An arginine on one of the target's helices stood out at this site, with several binder side chains gathered around it. The target was a DNA-binding MarR family transcriptional regulator from Actinoplanes, possibly a single domain of it, and the binder was a helical minibinder of 71 residues. Nothing was measured: all structures and outcomes here were computed.

Target sequence: MSSGANPLALEKQVGYALSLASRAVVAVYRPLLTAVGLTHAQYLVMLALWQHGPMSVRRLGRLLQHDSGTLSPLLQRLEALGFVRRDRDPADQRGVTVTVTAEGYVLRSRVESIPSAVQDRLGMPVEEIEHLHAVLGDVVAVARSAASEETPR

Starting binder: SSEVESILSELSRSPDPDSREAAEKIRAARRAGGGGSREYKFAIREAVDEAIFNRSDDAEAFSELYRLADQ

Backbone model:
């Protein structure tokens, strides 16, 4: 029996490698975010809102790849912290808009250095990080296309 | 409380290694700052947010820890 050419070896699985890389990178963010009282999931929500302005929970879900049911408890915790406000349209009770509060915009200046601090801690040249980002974007596009193909008989 | 410890004990035996790690971080935060500390409450909030975001089977258990800590 040979293990040297095993296509089922765990360390050769791209999906596993992506999972490990995601957890490892988030671990680098974590102490920096703890210092400002944010979880990584909350940080991603705030990034989306700071960049795009107020938006529906449905649109936020598309940006973050989560449905409204998954996001609702996380948004409730952000609202309890005072960083966002959720408003229902009186004319459309299914529509919920998320808006950054004044305190949420104050938070933005407190996290301005986090992206560069993470980059410094990773110790990767900026061009390598940019290339990695481009490759990951291509992987997402290809994987989404493959997942939407009709299943063969 | 006995409810909190029961949930943490169950999470420490979870088949999900991320859940086991989160439970240990919560216990470590409680040892360091006590059960009412900011560190303890943050560790629980982080665990529940990550469990939900990653679609963990343990998300409900972490949500219960969050509810108990918020009292």
């Amino acid at each position: 029996m040979s293990s040297g050419a095993n296509p089922l070896a765990l360390e050769k699985q791209v999906g596993y490698a992506l999972s490990l890389a995601s957890r490892a990178v988030v671990a680098v963010y974590r102490p920096l975010l703890t210092a400002v009282g944010l979880t990584h999931a909350q940080y991603l929500v705030m990034l989306a809102l700071w960049q795009h302005g107020p938006m529906s929970v449905r649109r936020l879900g598309r940006l973050l790849q989560h449905d409204s049911g998954t996001l609702s408890p996380l948004l409730q915790r952000l609202e309890a912290l005072g960083f966002v406000r959720r408003d229902r349209d009186p004319a459309d009770q299914r529509g919920v808009t998320v808006t950054v509060t004044a305190e949420g915009y104050v938070l933005r200046s407190r996290v301005e250095s986090i992206p560069s601090a993470v980059q410094d801690r990773l110790g990767m040249p900026v061009e390598e990080i940019e290339h990695l980002h481009a490759v990951l974007g291509d992987v997402v596009a290809v994987a989404r296309s493959a997942a939407s193909e009709e299943t063969p008989r | 409380s006995s409810e909190v410890e029961s949930i943490l004990s169950e999470l420490s035996r979870s088949p999900d290694p991320d859940s086991r790690e989160a439970a240990e971080k919560i216990r470590a935060a409680r040892r360091a700052g006590g059960g009412g500390s900011r560190e303890y409450k943050f560790a629980i909030r982080e665990a529940v947010d990550e469990a939900i975001f990653n679609r963990s089977d343990d998300a409900e258990a972490f949500s219960e820890l969050y509810r108990l800590a918020d009292q």

That arginine was the target's Arg77. The binder's third helix, running through Phe42 and Phe53, lay against it and reached the target's Gly37 to Thr39 loop on one side and His66 on the other. The binder's second helix faced the target's Arg23 and Arg30. Each candidate made one change to the best design so far, called the reference.

On the model's reading, I52F was a loss for binding. The binder's Ile52, on the third helix, had rested against the target's Thr70 and Pro73, and with phenylalanine there the binder could not be placed with confidence. A rigid ring may have been an awkward fit for this small patch.

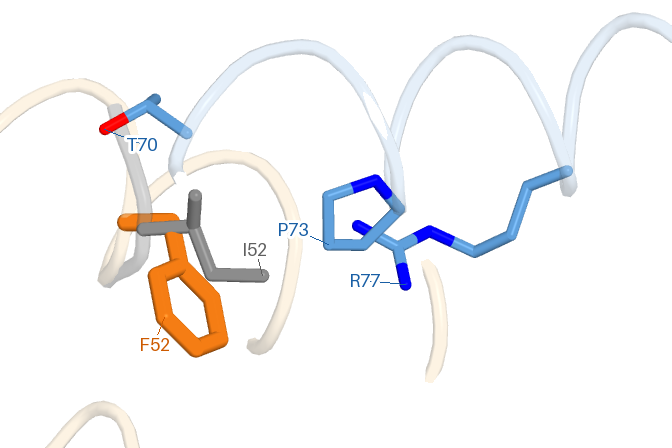
I52F near the target's Thr70, Pro73 and Arg77, with the old side chain gray, the new one orange and target residues blue. Dashes in these pictures mark polar contacts in a single prediction; a bond that most other predictions lack is treated as absent in the text.

Variant R45F had lower predicted affinity than the reference. The binder's Arg45 had hydrogen-bonded to the backbone of the target's Gly37 while lying along Arg77 and Leu81. No reliable pose emerged for the candidate. Phenylalanine offers a nonpolar surface but no side-chain hydrogen bond donor, which may explain the drop.

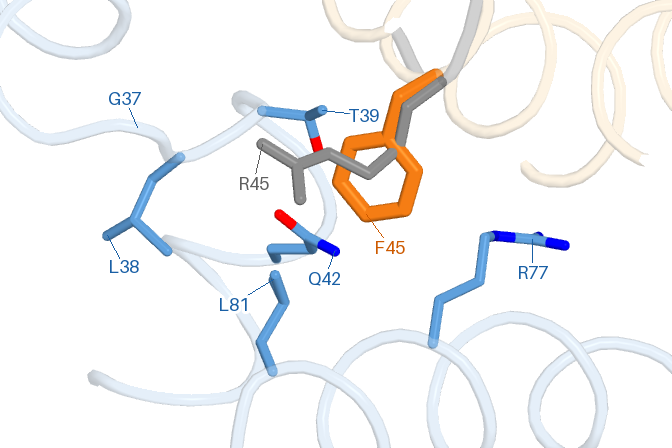
R45F laid onto the earlier pose, near the target's Gly37, Arg77 and Leu81.

The D18E mutant was classed as neutral for predicted affinity and was not kept. On the binder's second helix, Asp18 had formed a salt bridge with the target's Arg23. The longer glutamate kept it, packed against Arg23 and also reached Arg30. Meanwhile the binder's Glu50 gave up its own bridge to Arg30 for hydrogen bonds to the backbone of the target's His40 and Ala41, so gains and losses may have cancelled.

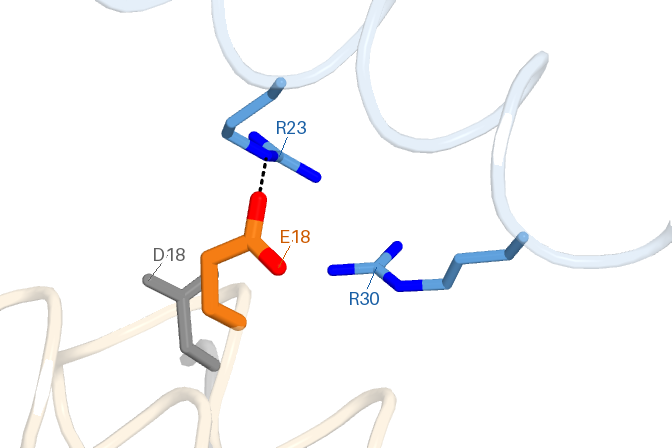
D18E with the target's Arg23 and Arg30.

F53L was a large loss for predicted binding. The binder's Phe53 had sat in a mostly nonpolar pocket formed by the target's Ala41, Leu44, His66 and Leu74, with a backbone hydrogen bond to His66. The leucine version had no dependable placement. Leucine is hydrophobic too, but it was probably too small to fill the space.

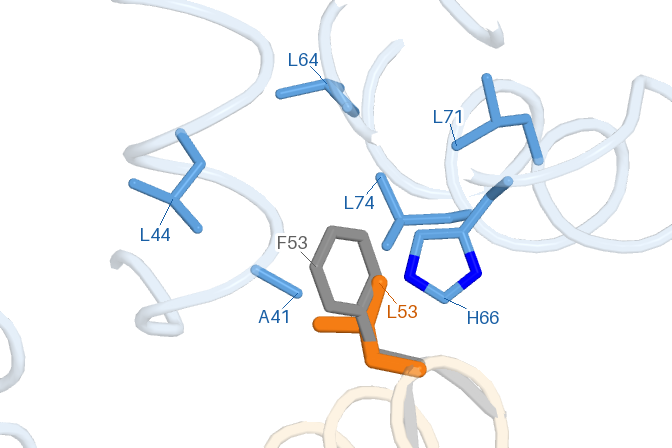
F53L laid onto the earlier pose, among the target's Ala41, Leu44, His66 and Leu74.

With E46P, modelled affinity fell far below the reference. The binder's Glu46 had paired with the target's Arg30 and leaned on Thr39, and the candidate's position on the target was uncertain. Proline removes the charge and also lacks the backbone NH that a helix needs, so it may have distorted the main binding helix.

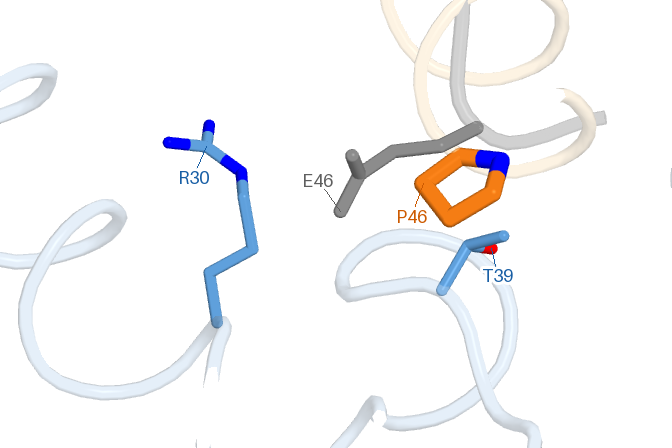
E46P laid onto the earlier pose, beside the target's Arg30 and Thr39.

The prediction classed F42S as affinity-reducing. The ring of the binder's Phe42 had covered the target's Thr34 and the loop residues Gly37, Leu38 and Thr39. Serine gave no trustworthy pose, plausibly because so small and polar a side chain would leave that surface bare.

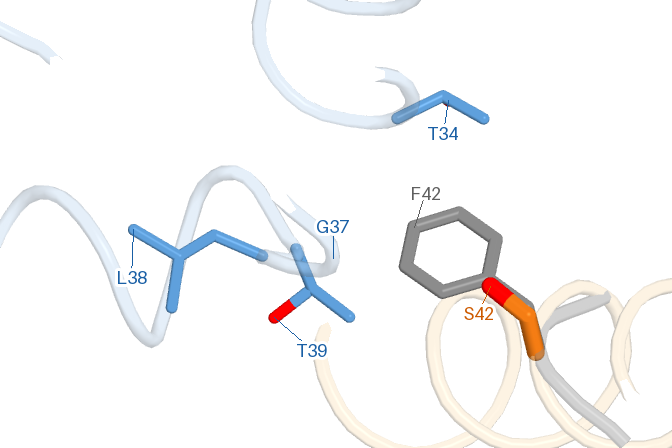
F42S laid onto the earlier pose, near the target's Thr34, Gly37, Leu38 and Thr39.

K25I counted as a loss for modelled binding. The binder's Lys25, on the second helix, had been close to the like-charged Arg30 of the target, so removing its charge might have been expected to help. Instead the model could not settle on a pose. The contacts did not explain this result.

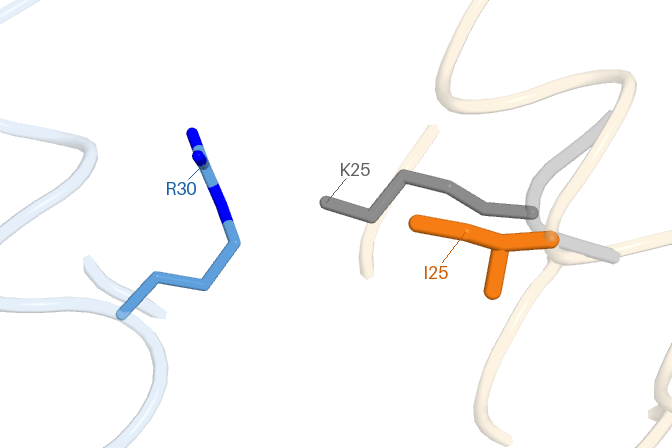
K25I beside the target's Arg30.

Variant F53W had far higher predicted affinity and became the reference. Tryptophan kept the phenylalanine's contacts with the target's Ala41, Leu44, His66 and Leu74, along with the backbone hydrogen bond to His66, and extended to Leu64. Taken with the leucine result, this suggested a roomy pocket that the larger double ring filled more completely.

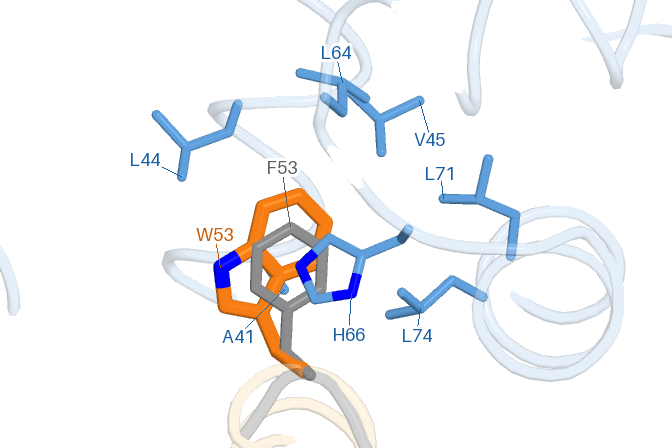
F53W among the target's Ala41, Leu44, Leu64, His66 and Leu74.

The D49V mutant was predicted to be strongly affinity-reducing. In the new reference, the binder's Asp49, in the middle of the interface, hydrogen-bonded to the target's Thr39 and Gln42, packed against Thr39 and Leu74, and formed a salt bridge with Arg77. Valine yielded no credible pose. Its side chain can supply neither the charge nor the hydrogen bonds, which probably left those polar target groups without a partner.

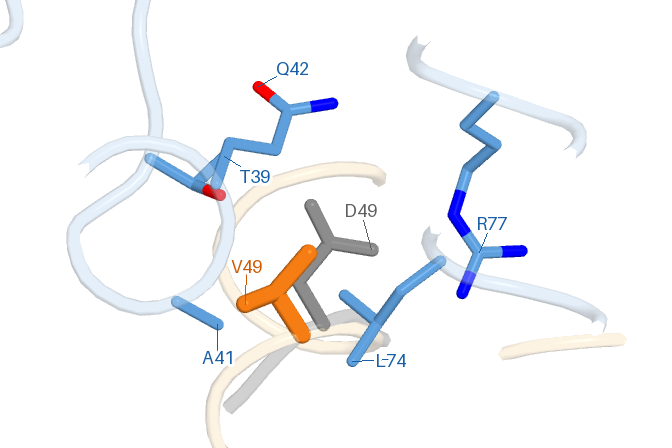
D49V laid onto the earlier pose, near the target's Thr39, Gln42 and Arg77.

D49T was also a heavy loss for computed binding, and the binder's placement was again unresolved. Threonine has a hydroxyl that could in principle meet the target's Thr39 or Gln42, but no charge to offer Arg77. Polarity alone appeared insufficient, although threonine's branched shape may also have suited the helix poorly.

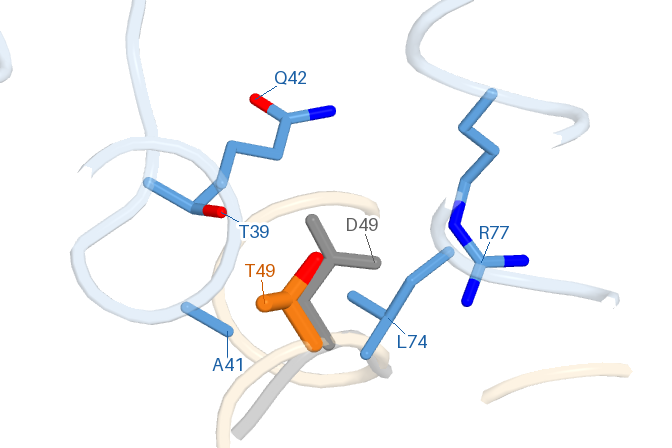
D49T laid onto the earlier pose, near the target's Thr39, Gln42 and Arg77.

For F42M, predicted affinity was lower than for the reference. Methionine still touched the target's Thr34 but lost the ring's contacts with Gly37, Leu38 and Thr39. A new hydrogen bond from the binder's Glu46 to Thr34 did not make up the difference. A narrow, flexible chain seemed to cover this loop less well than a flat ring.

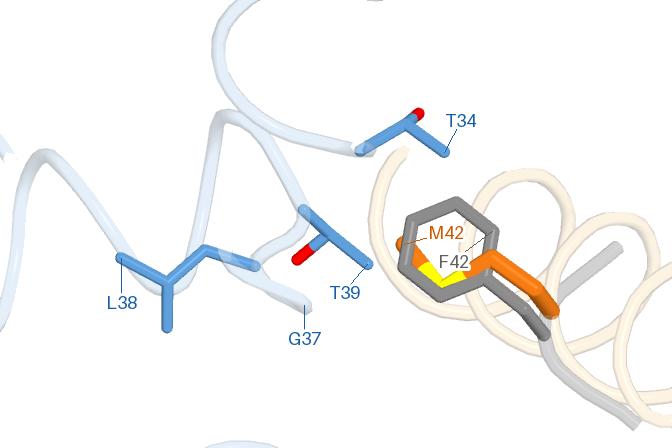
F42M with the target's Thr34, Gly37, Leu38 and Thr39.

The model classed D49G as sharply affinity-reducing and found no convincing pose. Glycine removed the side chain that had linked the target's Thr39, Gln42 and Arg77, and it tends to loosen helices as well. Since it adds no bulk, crowding was unlikely to be the common cause of the losses at this position.

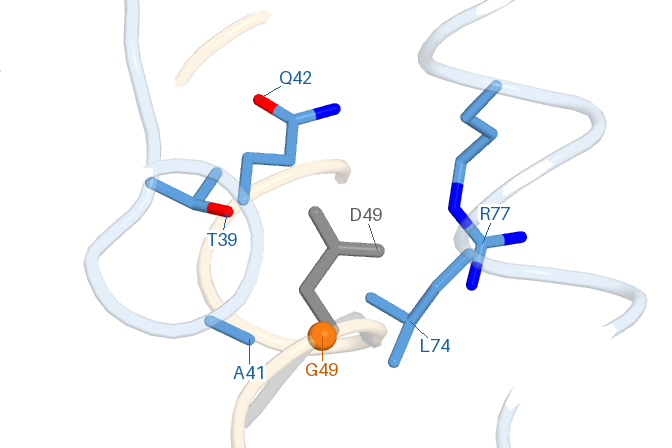
D49G laid onto the earlier pose, near the target's Thr39, Gln42 and Arg77.

F42Y came out as a loss for predicted binding. Tyrosine kept the packing on the target's Thr34, Gly37 and Leu38 and added a hydrogen bond to the Leu38 backbone, but no longer touched Thr39. The binder's Glu50 also lost its salt bridge with the target's Arg30. Accommodating the hydroxyl may have shifted the ring, and notably none of the three replacements for Phe42 showed its contact with Thr39.

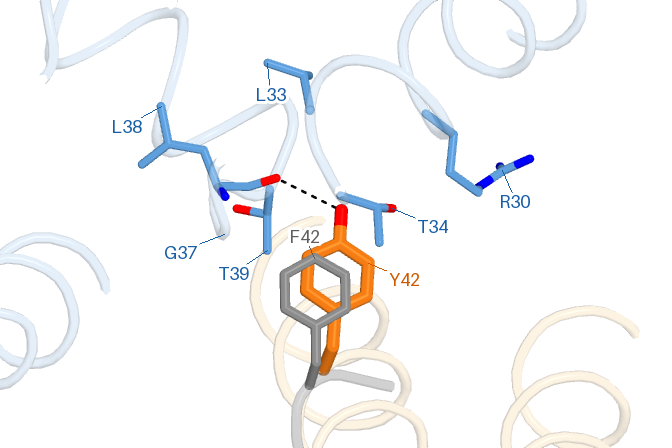
F42Y with the target's Thr34, Gly37, Leu38 and Thr39.

Variant W53D had much lower computed affinity than the reference, and the binder adopted a different pose. Where tryptophan had filled the pocket by the target's Leu44, Leu64 and Leu74, aspartate lay against Val26 and His40 and hydrogen-bonded to the backbone of His40 and Ala41. Burying a small charged group among leucines is costly, which probably explained the move.

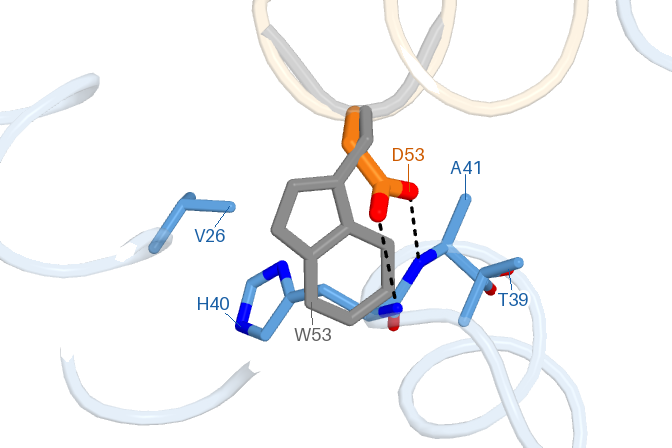
W53D with the old binder laid onto the new pose, near the target's Val26, His40 and Ala41.

The D49S mutant was classed as strongly reducing predicted affinity, with no well-defined pose. Serine is small, polar and unbranched, yet it could not stand in for aspartate between the target's Thr39, Gln42 and Arg77. All four replacements lacked the carboxylate, making its loss the simplest explanation for their shared outcome.

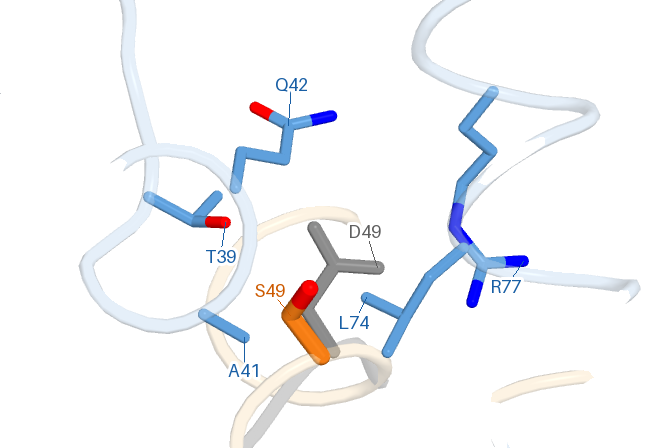
D49S laid onto the earlier pose, near the target's Thr39, Gln42 and Arg77.

On the model's reading, I52M was a gain for binding, and it became the reference, carrying Trp53 with it. Methionine touched the target's Thr70 and Pro73 just as isoleucine had, while the neighbouring Trp53 of the binder gained a contact with the target's Val45. A flexible, unbranched chain may have let the tryptophan settle further into its pocket, an allowance that the rigid phenylalanine tried earlier was less likely to make.

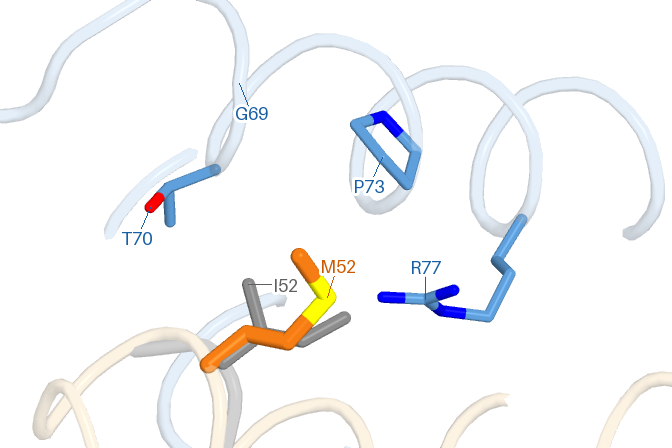
I52M with the target's Thr70 and Pro73.

Variant E50D had predicted affinity similar to the reference and was not kept. The shorter aspartate preserved the salt bridge from the binder's Glu50 position to the target's Arg30, although the binder's Asp49 lost its hydrogen bond to the target's Gln42. Either acid appeared able to serve here.

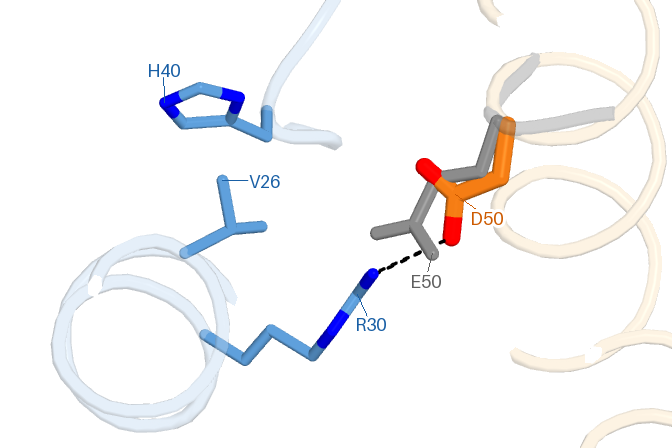
E50D with the target's Val26, Arg30 and His40.

The best design overall combined F53W and I52M. It was predicted to bind far better than the starting binder, and its interface was modelled with confidence.

Final binder: SSEVESILSELSRSPDPDSREAAEKIRAARRAGGGGSREYKFAIREAVDEAMWNRSDDAEAFSELYRLADQ

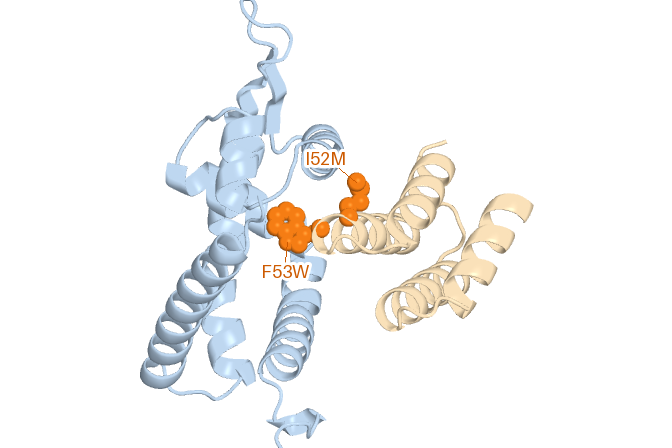
The final complex, with the target pale blue, the binder pale orange and the side chains that differ from the start as orange spheres.

The predictions favored an interface carried by the binder's third helix. Position 53 called for a large aromatic, best of all tryptophan, in the pocket lined by the target's Ala41, Leu44, Val45, Leu64, His66 and Leu74. Position 49 called for aspartate to join the target's Thr39, Gln42 and Arg77. Methionine was preferred at binder position 52 against the target's Thr70 and Pro73, phenylalanine at 42 over the Gly37 to Thr39 loop, and arginine at 45, where it could both pack and hydrogen-bond. Binder positions 18 and 50, facing the target's Arg23 and Arg30, accepted either acid.

The changes the predictions disfavored were a smaller or charged side chain at binder position 53, loss of the carboxylate at 49, phenylalanine at 45 or 52, proline at 46, serine, methionine or tyrosine at 42 and, for reasons that remained unclear, isoleucine in place of Lys25.